# Side-chain replacements in a minibinder against a DUF4871 protein

The starting design was a 71-residue minibinder with three helices, set against strands and loops of a DUF4871 domain-containing protein from Bacillaceae. The target sequence may represent just one domain of that protein. All structures were modeled, so every effect on binding is a prediction and not a measurement.

Target sequence: MQNIDWEVSETFNSGSYVMRGLPEKIGLIDAPFKKSIVKKYMWHFWGDIPDGELTVLAIREGSNEIVPALIVPSPEEERFVWTYDSPGGPNNGADASLPSNMQLDKKGKWALLVYLGEKYFDNIVVEVN

Starting design: SPEEAERAIERIIKILEQLLKNDDLSPDLKKQVRKFIKRFRRVRKRSRGYDRRDSDWEKAFDKFFRLFRRQ

In binder helix 1, I15 rested on target T55, L57 and Y115, I12 on target W82, and L19 on target M1. Binder R11 and K14 formed salt bridges with target E53 and E118, respectively, and binder Q18 hydrogen-bonded to the E118 backbone. In the next loop, binder D24 met target N3.

Helix 2 laid D28, L29 and F36 along the target loop carrying N64 and I66. From helix 3, D62 paired with target R79, and F65 touched target W82.

## Helix 2 and the C-terminal tail

The first mutant changed F to I at position 36, and it ranked better than the start. In helix 2, the phenylalanine had pressed against target I66, which the isoleucine only grazed. Binder V33 now met I66, while binder Q18 lost its hydrogen bond to target E118. The smaller side chain may have let the helix settle more comfortably against the loop. This mutant became the running best.

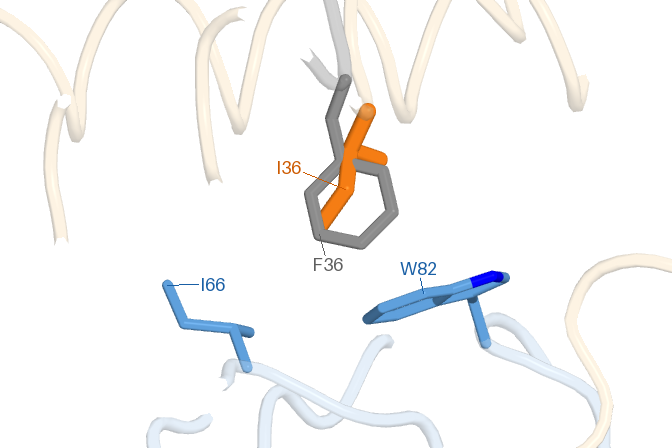
F to I at binder position 36 near target I66 and W82, with the old side chain in gray, the new one in orange and target residues in blue. These views use one predicted model apiece and draw its polar contacts as dashes; the text counts only contacts that most of the models share.

R to Q at position 69 left the ranking about the same. This tail residue lost a hydrogen bond to the backbone of target E78 but still lay against target F80, suggesting that the bond contributed little. The replacement was not kept.

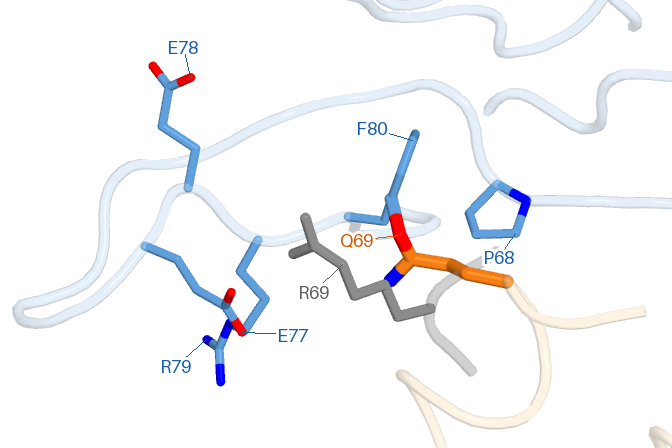
R to Q at binder position 69, with target E77, E78, R79 and F80.

Next door, R to N at position 70 also made no real difference. The arginine had formed a salt bridge with target D105, whereas the asparagine found no lasting partner. An ion pair on a mobile tail may gain little over leaving both charges in water. The running best retained R70.

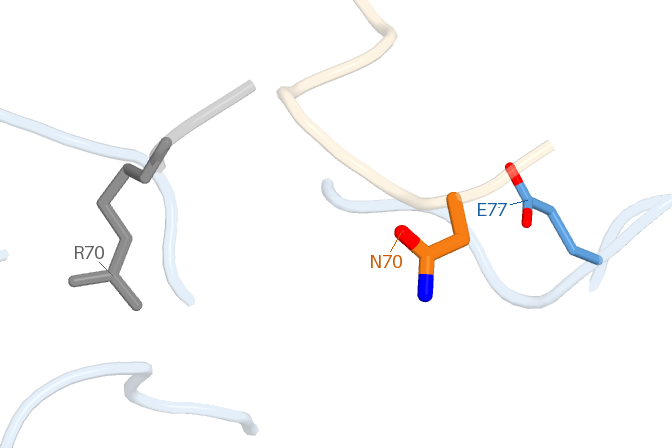
R to N at binder position 70 near target E77, with the earlier binder superimposed on the new pose.

## Helix 1 and the target strands

A double mutant, R to K at position 11 and L to M at position 16, ranked level with the running best. The lysine preserved the salt bridge to target E53 but gave up the arginine's contact with target G117. The methionine lay against target L57 and W82, where the leucine had only brushed L57. The replacements may each have been neutral or may have offset one another, and neither was carried forward.

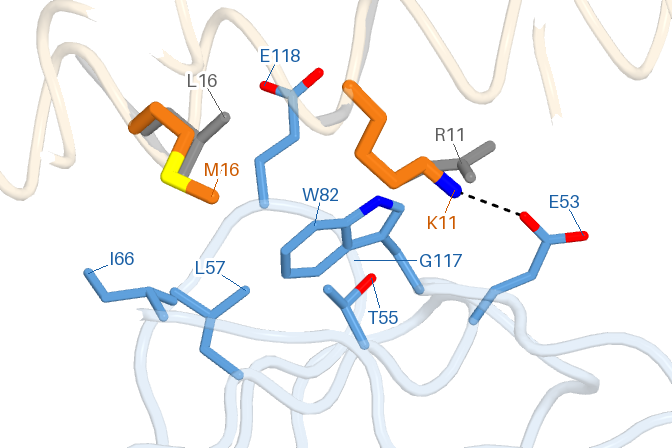
R to K at binder position 11 and L to M at position 16, with target E53, L57, W82 and G117.

I to Y at position 15, combined with R to H at position 66, was strongly disfavored by the calculation. Binder I15 had been seated on target T55 and Y115, and binder R66, in helix 3, had paired with target E77. The mutant could not be placed reliably, so its contacts were unknown. Tyrosine may have been too bulky for the space over the strands, but the loss of arginine's charge could also have mattered. Both replacements were dropped.

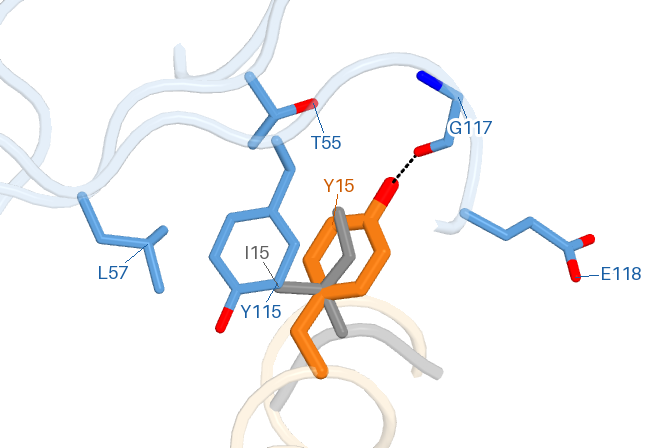
I to Y at binder position 15, with target T55, L57 and Y115.

With L to A at position 19, the design ranked worse. The leucine had touched target M1, and the alanine mutant gave no trustworthy binding arrangement. Alanine suits a helix but offers little nonpolar surface, so the likely cost was lost packing, either against the target or within the binder. The leucine stayed.

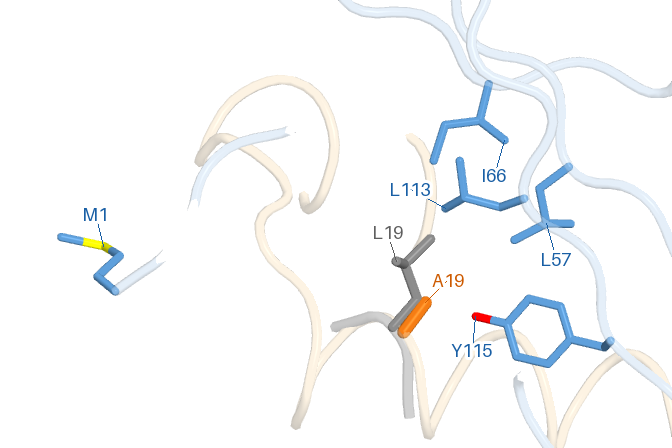
L to A at binder position 19, with target M1, L57, I66, L113 and Y115.

## The face formed by helices 1 and 2

The calculation disfavored the pairing of L to G at position 29 with I to L at position 36. Binder L29 had covered target N64, E65 and I66, while the glycine scarcely reached N64. Binder L36 made fuller contact than the isoleucine, meeting target I66 and W82, but binder V33 lost its hold on I66. Elsewhere, binder F65 reached target V81 and binder R69 paired with target E77. Glycine plausibly uncovered the loop and loosened helix 2, although its effect was not isolated. Neither replacement was adopted.

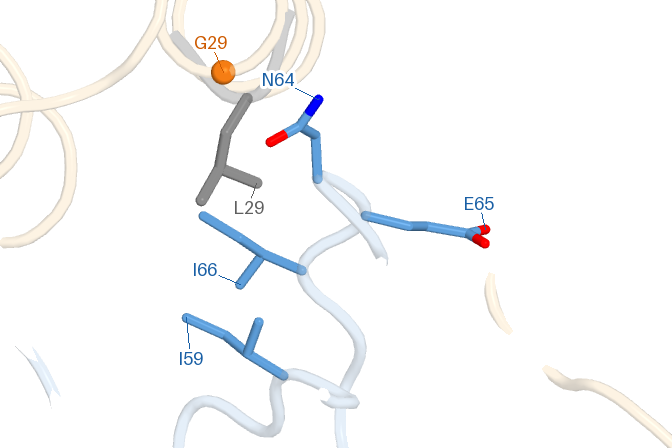
L to G at binder position 29, with target I59, N64, E65 and I66.

K to R at position 14, together with F to V at position 40, ranked worse as well. The arginine reproduced the lysine's packing and salt bridge with target E118. In helix 2, however, F40 had leaned on target W82, and the valine made no consistent contact. Binder D28 also came away from target N64. Loss of the aromatic contact seemed the likelier cause, but the pair could not establish that. The running best was unchanged.

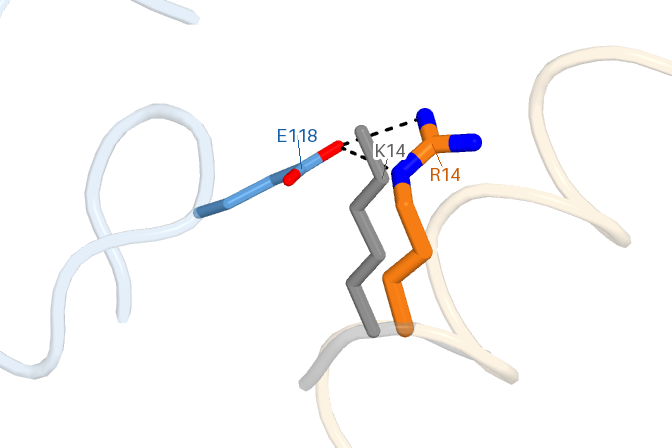
K to R at binder position 14, beside target E118.

I to V at position 15, made alone, was disfavored and discarded. The valine touched target T55 and Y115 as the isoleucine had, and added target L57. Binder L16 also gained contact with L57, and binder F65 with target V81. These contacts did not explain the decline. One possibility was that valine, a carbon smaller, reached its neighbors while filling the space less well.

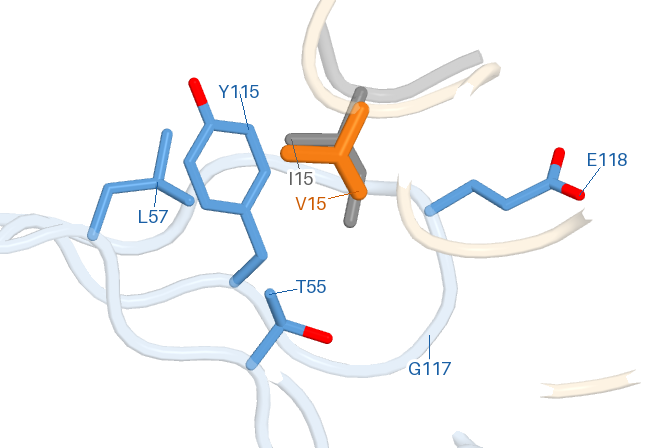
I to V at binder position 15, with target T55, L57 and Y115.

## The tail and the target's N64 loop

R to S at position 70 ranked about even with the running best and was not retained. Like asparagine before it, serine gave up the salt bridge to target D105 and formed nothing stable in its place. The agreement between these mutants strengthened the inference that the bridge was dispensable.

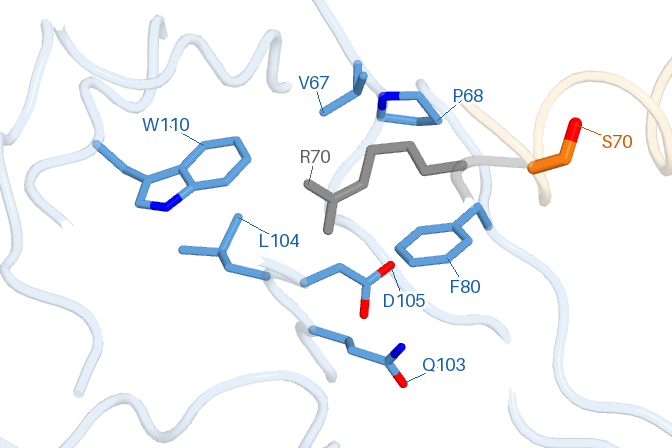
R to S at binder position 70, with target F80, Q103, L104 and D105.

D to G at position 28 was favored by the calculation. The aspartate, near the start of helix 2, had rested against target N64, which the glycine hardly touched. Meanwhile, binder L29 gained contact with target I59, and binder I36 with target W82. Removing a charged side chain that is costly to strip of water may have let the helix bring its nonpolar residues closer. G28 joined I36 in the running best.

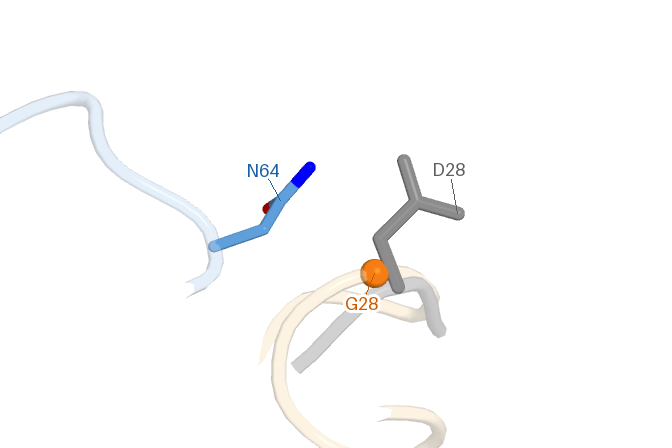
D to G at binder position 28, beside target N64.

On that background, L to F at position 29 ranked far worse. Both side chains contacted target I59, N64 and I66, so the partners alone offered no explanation. A broad, rigid ring may have fitted this site poorly even though it was hydrophobic. The leucine was retained.

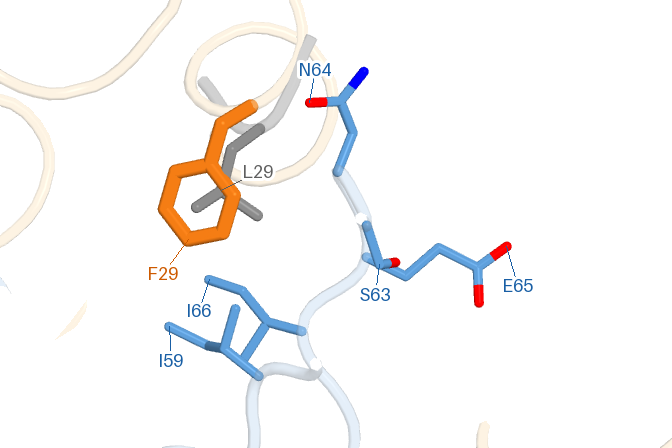
L to F at binder position 29, with target I59, N64 and I66.

The ranking hardly moved with F to Q at position 68. In the tail, the phenylalanine had lain on target P68 and W82, whereas the glutamine only skimmed target F80 and D105. Even an aromatic contact appeared expendable in this segment. The running best stayed as it was.

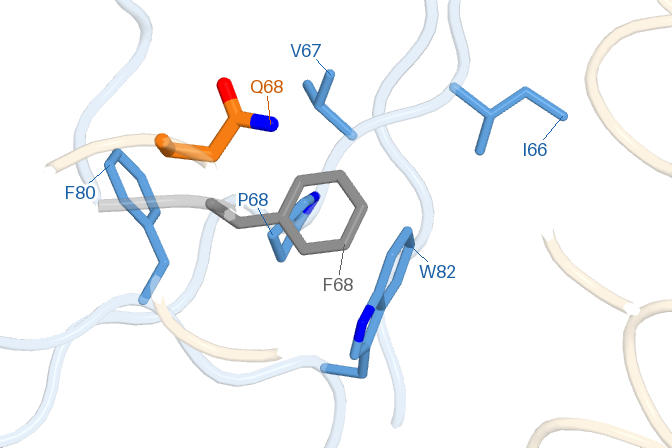
F to Q at binder position 68, with target P68, F80 and W82.

Q to F at position 71, the last residue, was neither favored nor disfavored. The glutamine's contact with target D105 gave way to glancing contacts with target I66 and W82, and binder I36 and F68 both lost their packing against W82. The added ring seemed to rearrange contacts without finding a firm seat, and it was not kept.

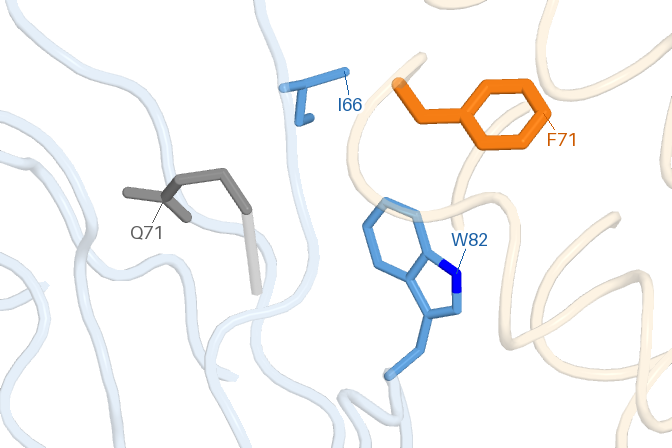
Q to F at binder position 71 near target I66 and W82, with the earlier binder superimposed on the new pose.

## Around the turn between helices 1 and 2

The mutant carrying I to L at position 12 and D to F at position 23 ranked better. In helix 1, L12 touched target W82 just as the isoleucine had. In the loop, D23 had lacked a stable partner, but the phenylalanine nestled among target Q2, I4, L113 and Y120.

The binder also shifted on the target. Its R11 gained contact with target E118, its L16 met target L57, and its Q18 recovered the hydrogen bond to the E118 backbone. Binder L19, D24 and F68 lost their packing against target M1, N3 and P68, respectively. Covering a largely nonpolar patch with F23 was the most plausible source of the gain, although a contribution from L12 could not be excluded. Both replacements entered the running best.

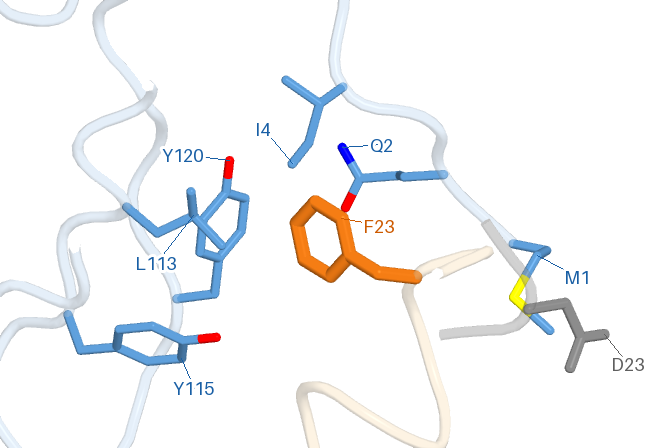
D to F at binder position 23 near target Q2, I4, L113 and Y120, with the earlier binder superimposed on the new pose.

L to R at position 29, made with F to V at position 65, ranked about the same. The leucine had contacted target I59, N64, E65 and I66, with a backbone hydrogen bond to N64. The arginine kept the packing on I59 and N64 and hydrogen-bonded to the backbone of target R60 and S63, while binder Q32 also reached N64. At position 65 in helix 3, neither residue engaged the target consistently. Arginine's flexible stem may have stood in for leucine while its polar tip made up for lost contacts. The pair was not carried forward.

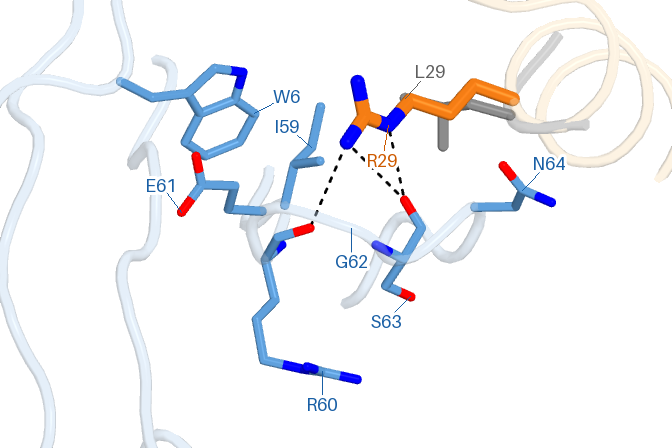
L to R at binder position 29, with target I59, R60, S63 and N64.

## The interface as a whole

The best design overall combined I to L at position 12, D to F at position 23, D to G at position 28 and F to I at position 36. It ranked far better than the start, and its interface was predicted with confidence.

Final design: SPEEAERAIERLIKILEQLLKNFDLSPGLKKQVRKIIKRFRRVRKRSRGYDRRDSDWEKAFDKFFRLFRRQ

Alongside its side-chain contacts, the model showed backbone-to-backbone hydrogen bonds from binder N22 and D24 to target Q2, and from binder L67 to target W82. Binder R66 sat close to target R79, a possible source of repulsion.

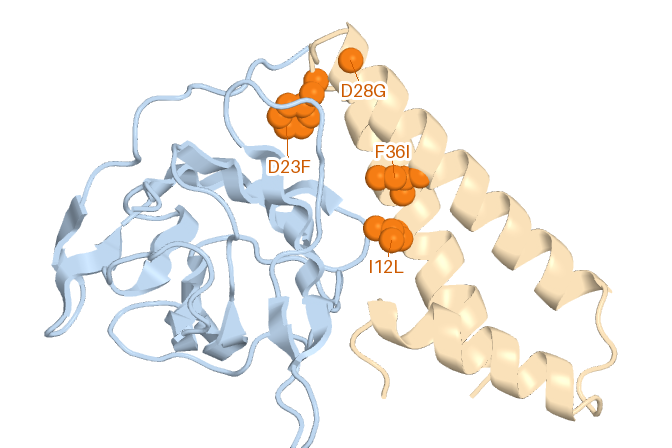
The final complex, with the target in pale blue, the binder in pale orange and side chains that differ from the start as orange spheres.

For this target, the predictions favored a closely fitted nonpolar face on helix 1. Isoleucine at binder position 15, over target T55, L57 and Y115, did better than valine, and leucine at position 19 did better than alanine. Positive residues at binder positions 11 and 14 paired with target E53 and E118, though uncharged alternatives were not tested. Phenylalanine at position 23, against target I4, L113 and Y120, was favored together with leucine at position 12, against target W82.

Along helix 2, the predictions favored glycine over aspartate at position 28 and isoleucine over phenylalanine at position 36. Position 29 appeared to need a flexible side chain long enough to reach target I59 and N64, either leucine or, in a double mutant, arginine. Binder F40 was probably worth keeping against target W82, whereas the tested replacements at positions 68 to 71 made little difference. The clearest choices to avoid for predicted binding were phenylalanine at position 29, valine at 15 and alanine at 19. Tyrosine at 15, glycine at 29 and valine at 40 were also suspect, though each was seen only alongside another replacement.